# Changing a minibinder against a Uma2 family endonuclease

Our target was a Uma2 family endonuclease from Cyanophyceae.

Target sequence: MILQAKNQLTLQEFLHLPPGEGDTTYELVEGQAIAKMPPKKFHSKLTRALLNLIEQLCATKGEVCPELAVSLTRDGQDWVPVPDIVYISNERLPSDWEKEGVCSVPPDLVIEIISPGQTFGAMM

Starting minibinder: DDDEDFFQVRIYFGRADFREDPSAVEELLARLADVIEDVLGAPVYRFEEDGNEYTFTFPLNDSDAPPNIRFIFIPLTQ

Backbone model:
């Protein structure tokens, strides 16, 4: 039943993984689903404050999203970080932006807030 | 007492579409730094610039605001 252990997740396998326990957010890094640690008070407060600032500055020039998965390629491998804040200008939005999905284009701005004990995520 | 006494915010510009105006990036970074300092109650300890990635590091003024290091780079579009 359990096969030779899978060494690598494909992008499609990653995107269709069932939800983890406790609503854990995962990132895809070098074929591995890496769990993000739950945010603590300062991380949460910073995310809200920075999100508000970016929204105010961007007005109608783009989309700002918290915790949006971004599908990219790094070193020839699929890479799906989930940054704390993602900004995508209107001119870079994909043509299918109205459909549900991960962000399929490189964002204009990414903000990642890193707390101690959080060695996971789109890091390393 | 340990190396987790810093809080980091990494800001990554996917492109400086500023051939437009490089000063707009500096202004945004200043605004971000002001907001972060206000929330954390601490001044920036270290600011680093590496290409399109900017990192603000803050000392711990509250034992619940520990440090970290994380790099996010997006090799945006050719």
């Amino acid at each position: 039943m359990i096969l030779q252990a899978k060494n690598q997740l494909t992008l499609q396998e990653f995107l269709h993984l069932p939800p983890g326990e406790g609503d854990t957010t995962y990132e895809l890094v070098e074929g591995q689903a890496i769990a993000k640690m739950p945010p603590k008070k300062f991380h949460s407060k910073l995310t809200r404050a920075l999100l508000n600032l970016i929204e105010q500055l961007c007005a109608t020039k783009g989309e700002v999203c918290p915790e949006l998965a971004v599908s990219l390629t790094r070193d020839g491998q699929d890479w799906v970080p989930v940054p704390d804040i993602v900004y995508i200008s209107n001119e870079r939005l994909p043509s299918d932006w109205e459909k549900e999905g991960v962000c399929s284009v490189p964002p204009d701005l990414v903000i990642e807030i890193i707390s101690p004990g959080q060695t996971f995520g789109a890091m390393m | 007492d340990d190396d987790e006494d810093f809080f980091q915010v990494r800001i990554y510009f996917g492109r400086a579409d500023f051939r437009e105006d490089p000063s707009a990036v500096e202004e945004l970074l200043a605004r971000l730094a002001d907001v972060i300092e206000d929330v954390l109650g601490a001044p920036v300890y270290r600011f680093e610039e590496d290409g399109n990635e900017y990192t603000f590091t803050f000392p711990l003024n509250d034992s619940d605001a520990p440090p970290n290091i994380r790099f996010i780079f997006i090799p945006l579009t050719q």

The structures here were modeled, so every effect on binding is a prediction rather than a measurement.

## The first strand and its neighbors

We began with F7N/D62E/P75L, and the predicted effect on binding was unfavorable. Binder F7, on the first strand, had nestled against target F42, L46, I113 and S115. Asparagine only grazed that area, and the pose shifted. The other two positions had been marginal contacts, so losing the hydrophobic ring was the likeliest cause.

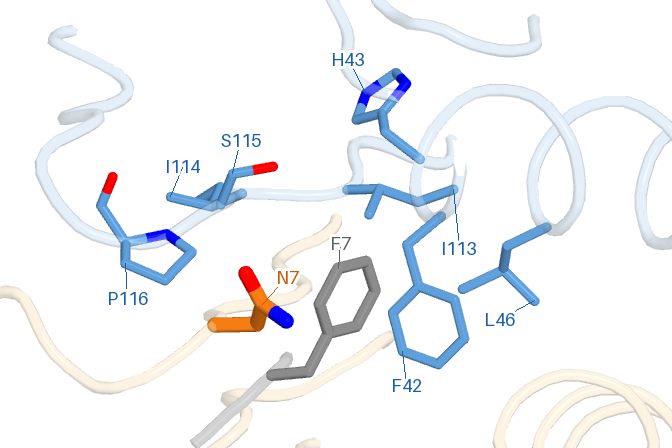
F7N near target F42, L46 and I113, with the old side chain gray, the new one orange and target residues blue. In every panel, a dashed line is a polar contact in that particular model; only those that persist from model to model count as bonds in the text.

After F7I/Q8E/R15N, predicted affinity was about the same. In a shifted pose, binder I7 reached only target F42, while E8 kept the backbone hydrogen bond to target I114. Binder N15, in a loop, traded a salt bridge with target E91 for a hydrogen bond to D108. Perhaps isoleucine preserved enough hydrophobic contact, or gains offset losses.

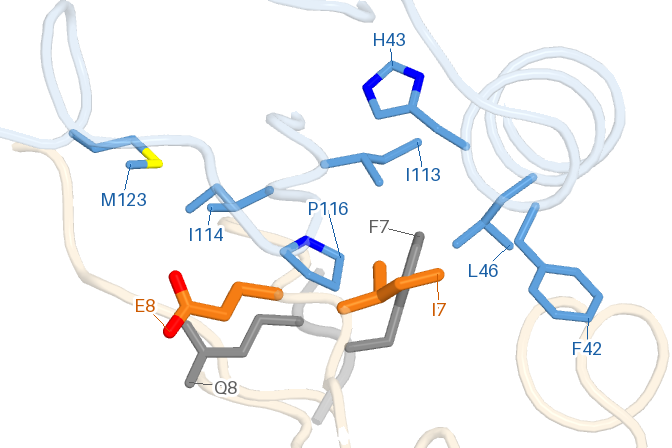
F7I and Q8E near target F42, I113 and I114.

Grafting F13D/L28G/R70Q onto the current lead, still the starting design, loosened its predicted grip. The model could not place this mutant reliably. Binder F13 had rested on target L109, L28 had brushed it from the second helix, and R70 had lain against target I114. Stripping out two hydrophobic side chains plausibly did the harm.

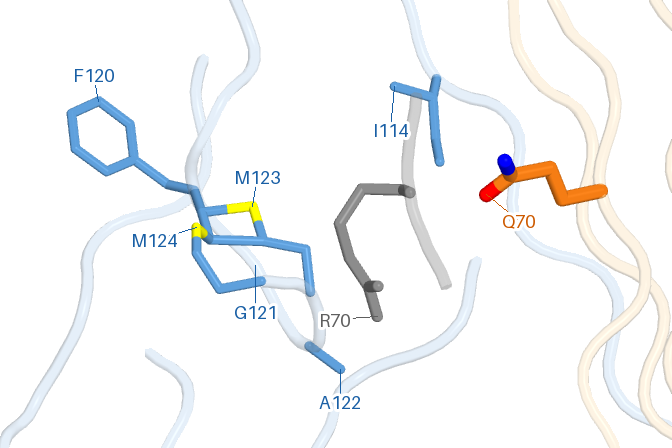
R70Q near target I114, with the mutant laid onto the earlier design's pose.

Next came R10G/R70E, predicted to bind about as strongly as the current lead. Both binder arginines had leaned on target I114, and both contacts vanished as the pose shifted. But G10 kept the backbone hydrogen bond to target E112, suggesting that strand pairing mattered more here than the side chains.

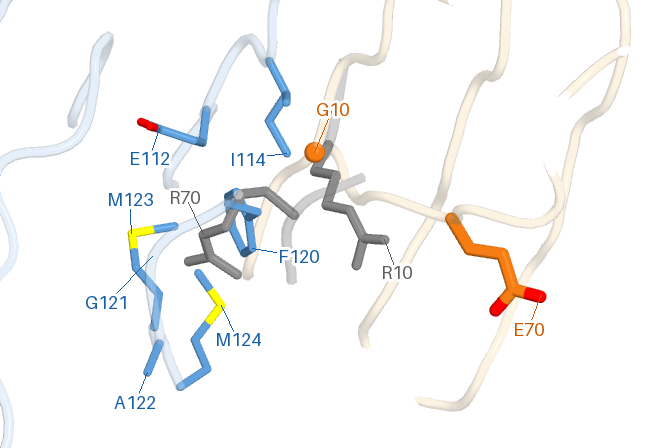
R10G and R70E near target E112 and I114.

For Y12F/R15V/A65S, the computed verdict was neutral. Binder F12 retained the backbone bond to target V110 and also lay against it. V15 gave up the salt bridge to target E91, and position 65 stayed clear of the target. Neither the tyrosine hydroxyl nor that salt bridge seemed essential.

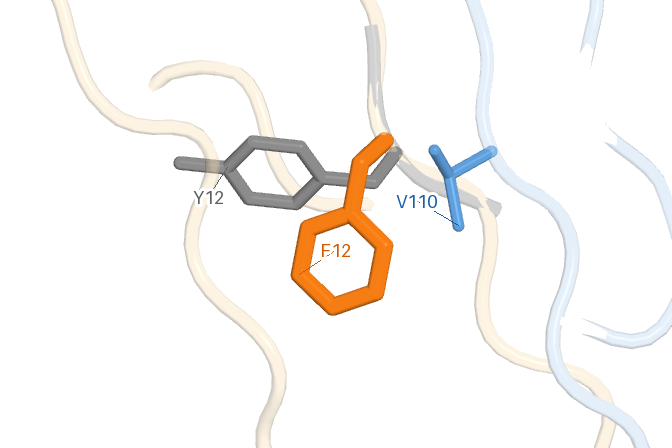
Y12F beside target V110.

## The rim of the interface

After D17E/F71K, predicted affinity was higher, and this mutant became the current lead. Binder E17, in the first helix, sat near like charges on target E91 and D108, while K71 lost a faint loop contact with target I114. The pose shifted and binder F18 met target D108, but the contacts did not really explain the gain.

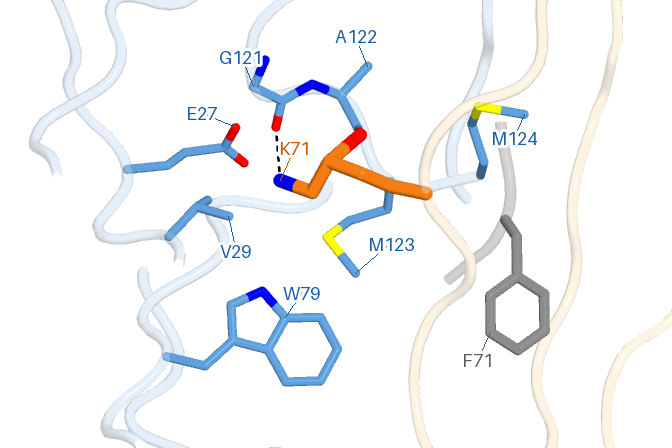
F71K with target W79, M123 and M124.

Adding D2L/F6E/R15N improved the modeled grip, and we carried all three forward. Binder L2 found a hydrophobic partner in target I114, while position 6 remained a glancing contact. N15 stayed against target D108, giving up arginine's salt bridges but also its likely repulsion from target R92. Elsewhere, binder V9 and L28 settled against target L50 and L109. R15N had already appeared in a neutral mutant, so it could not take the credit alone.

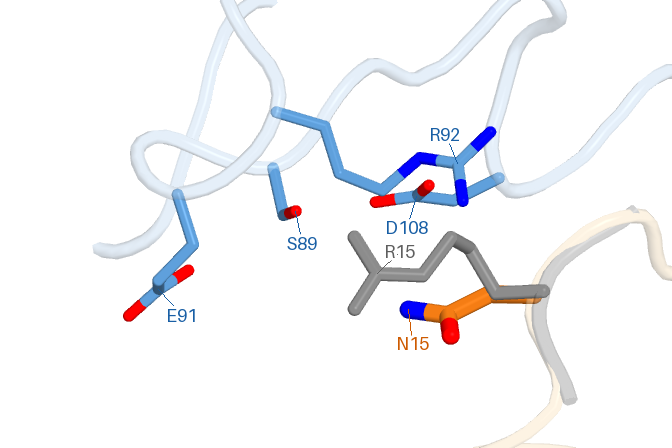
R15N near target E91, R92 and D108.

## The hydrophobic face and the strand beside it

We then tried V9W/L28E, predicted to bind far more weakly than the current lead. No dependable pose emerged. The two binder positions had touched target L50 and L109, and a bulky ring and a carboxylate probably fitted poorly among those leucines.

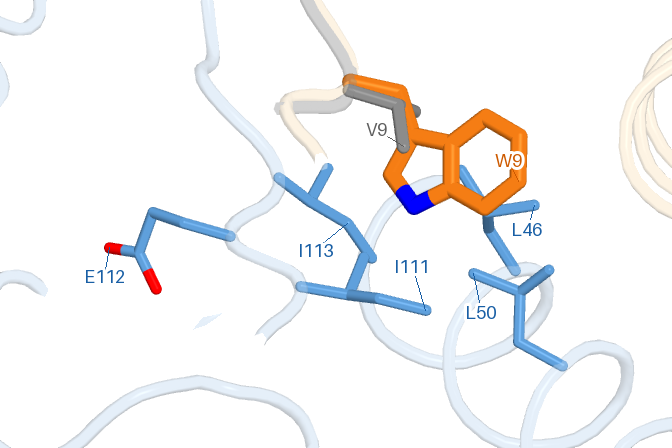
V9W near target L50, I111 and I113.

The predicted effect of N15Q/V35T was neutral. Binder Q15 let go of target D108. On the second helix, T35 kept target A49 and L50 but lost L53. Threonine has much the same shape as valine, which may explain the tolerance.

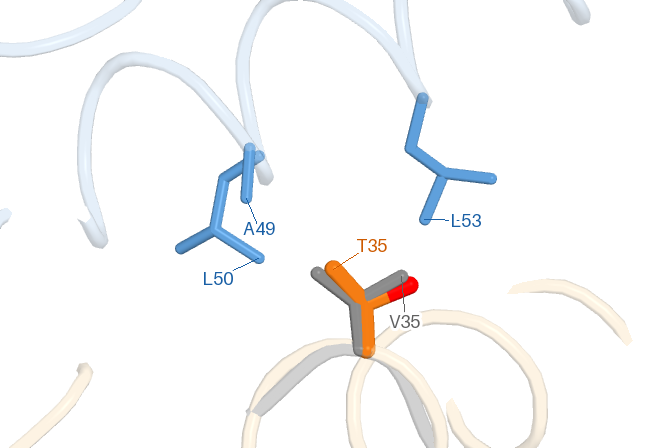
V35T against target A49, L50 and L53.

After E6R/I11Q, computed affinity was far lower. Binder position 6 still only skimmed the target, and Q11 still touched target I111. However, the pose shifted, and binder V9 and L28 lost their leucine partners. Burying a polar amide against isoleucine was a plausible cause, though the charge reversal could have contributed.

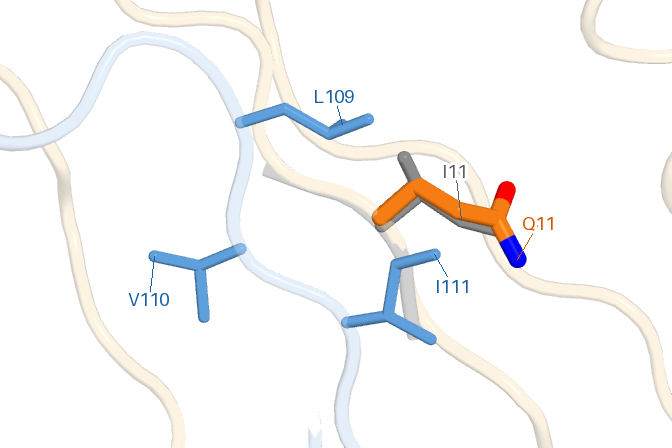
I11Q near target L109, V110 and I111.

Introducing D1W/N15Y/L32W sharply loosened the predicted grip. Binder W1 hardly met the target, and Y15 made a hydrogen bond to target R92. On the second helix, L32 had touched target L53, whereas W32 reached L50, L53, I54, L109 and I111. Yet binder V9, L28 and V39 all lost contacts, so the large ring may have wedged its neighbors away.

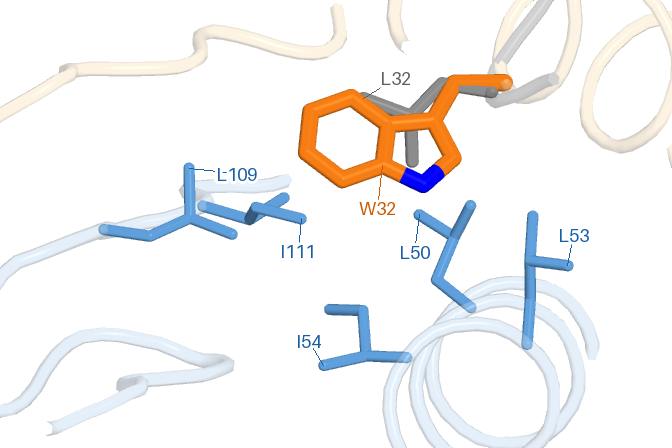
L32W among target L50, L53, I54, L109 and I111.

With G14L/L32I/I36A, the binder was predicted to bind more strongly, and this became the current lead. Binder L14, just past the first strand, kept glycine's backbone bond to target D108 and added hydrophobic contact with P107 and V110. I32 moved from target L53 to L50, and the small A36 settled against target L46. Binder N15 also gained a backbone bond to target D108. Longer strand pairing and a snugger helix probably helped, though no change was tested alone.

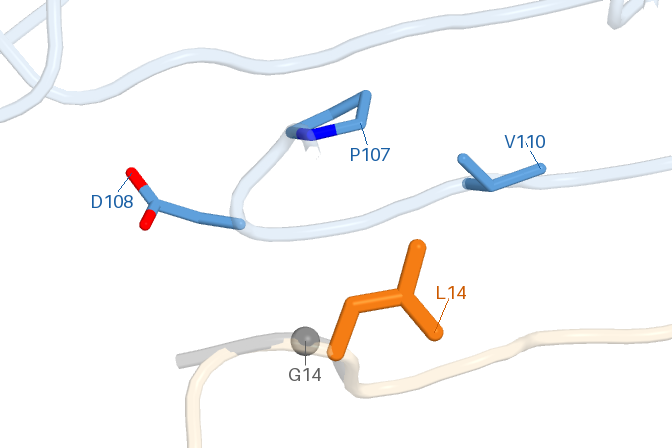
G14L beside target P107, D108 and V110.

## The second helix and the surrounding loops

The computed verdict on V39K/L60Y was unfavorable. Binder V39 had rested against target K45 and L46, and K39 touched L46 and A49 instead, bringing positive charge toward a helix that already carried a lysine. Binder Y60 kept target P116 but lost F42, and binder F7 lost target L46. Either change could have disturbed this hydrophobic cluster.

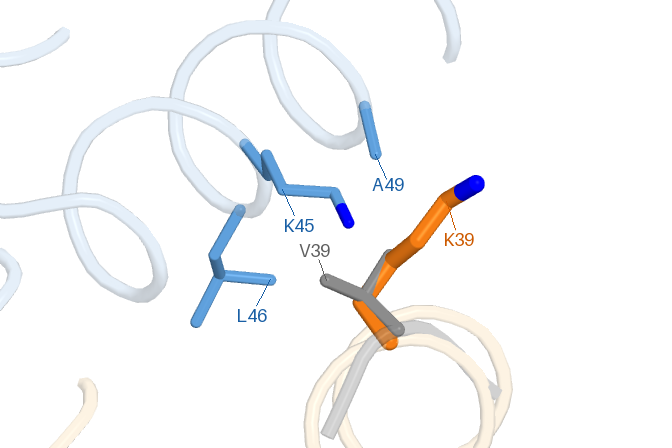
V39K near target K45, L46 and A49.

After E4D/A42R, predicted affinity was about the same. Binder D4 skimmed target P116 and G117 just as glutamate had. Binder R42 gained a contact with target F42, to no evident benefit. Both loop positions seemed peripheral.

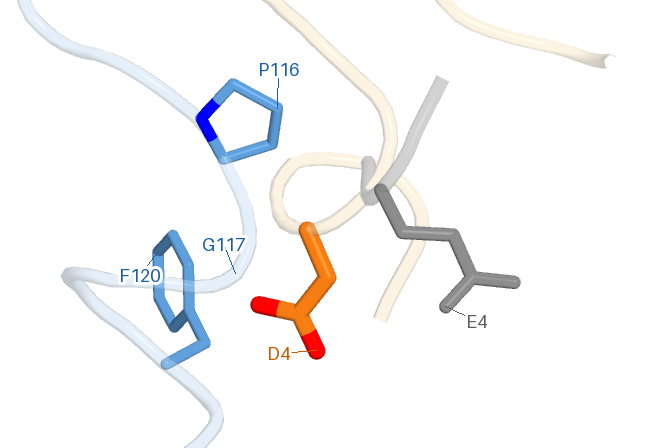
E4D near target P116, G117 and F120.

Putting F13L/R31E/A36E onto the current lead greatly weakened its modeled grip. Binder L13 only brushed target L109, where phenylalanine had sat firmly. E31 and E36 lost target L53 and L46, and in the shifted pose binder V35 came away from the target helix too. Two carboxylates were probably poor partners for that leucine-rich surface.

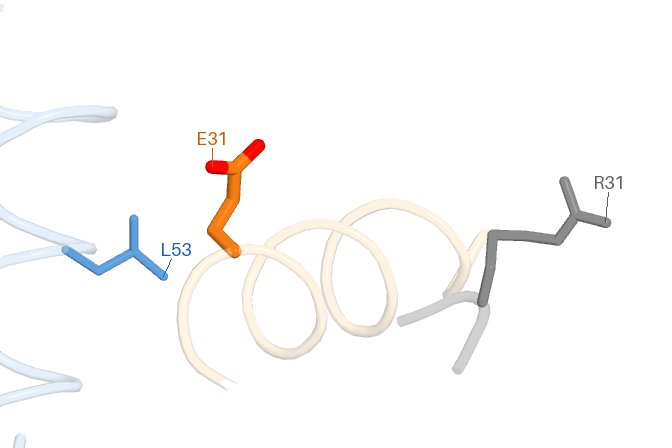
R31E near target L53, with the old binder laid onto the new pose.

We also evaluated L14K/R31E/A36L, predicted to bind far more weakly than the current lead. Binder K14 kept its backbone bond but lost target P107 and V110, and binder N15 lost its backbone bond to target D108. E31 still touched target L53, and L36 reached both L46 and L50. The end of the strand pairing may have frayed, although R31E, shared with the previous mutant, was also suspect.

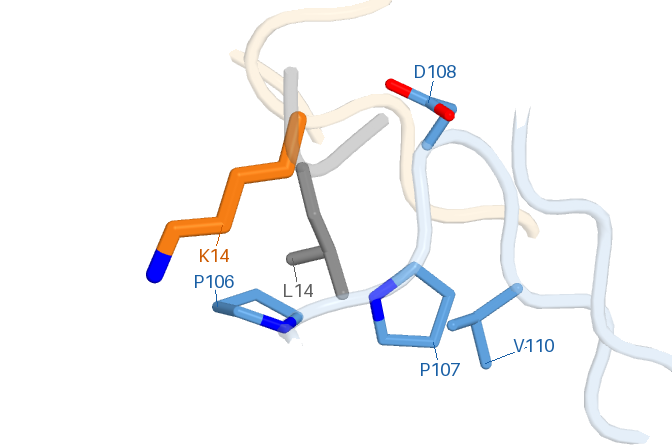
L14K near target P107, D108 and V110.

For D1N/I11V/S63D, the prediction was neutral. Binder positions 1 and 63 stayed clear of the target, and V11 kept the contact with target I111. Set beside the glutamine mutant, this suggested that hydrophobic character mattered more at position 11 than exact size.

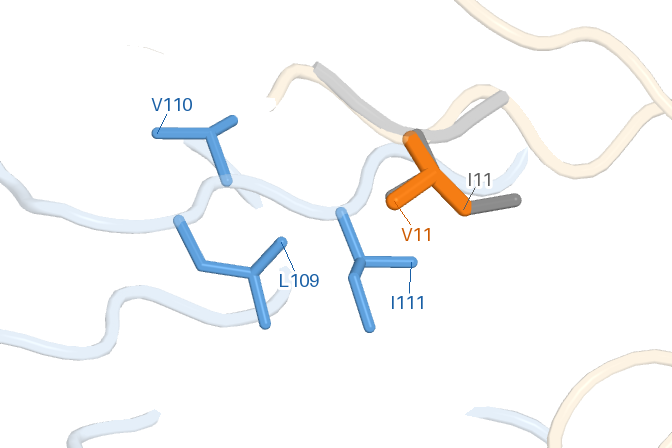
I11V near target L109, V110 and I111.

## What this target wants

The best design carried D2L, F6E, G14L, R15N, D17E, L32I, I36A and F71K. It was predicted to bind far better than the start, with a confidently modeled interface.

Final sequence: DLDEDEFQVRIYFLNAEFREDPSAVEELLARIADVAEDVLGAPVYRFEEDGNEYTFTFPLNDSDAPPNIRKIFIPLTQ

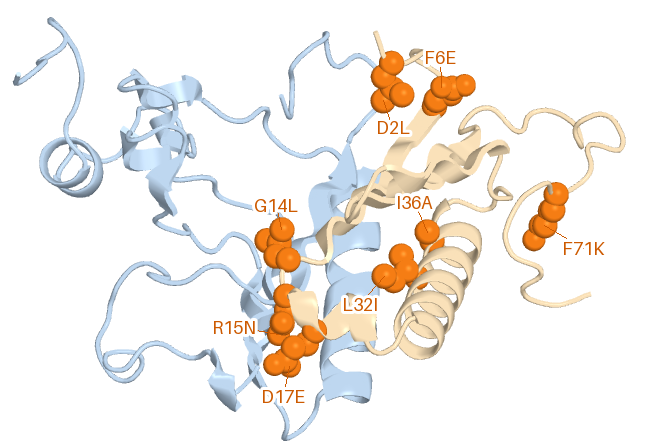
The final complex, with the target pale blue, the binder pale orange and side chains that differ from the start as orange spheres.

The predictions favored a binder strand paired with the target's strand, through backbone bonds from binder positions 8, 10, 12, 14 and 15 to target I114, E112, V110 and D108. Along that stretch they favored hydrophobic binder side chains: F7 against target F42, L46 and I113, isoleucine or valine at 11 against target I111, F13 against target L109, and L14 against target P107 and V110. Binder position 15 accepted several residues and needed no salt bridge.

Against the target helix, the favored design had compact side chains at binder positions 32, 35, 36 and 39, with R31 lying on target L53 and binder L60 covering target F42 and P116.

The models disfavored mutants carrying tryptophan at binder position 9 or 32, polar or charged residues at 7, 11, 13, 14, 28, 36 or 39, or glutamate at 31. Because the changes came in groups, these were leanings rather than verdicts on single residues. Throughout, the predictions favored a close hydrophobic fit beside intact strand pairing over simply reaching more of the target.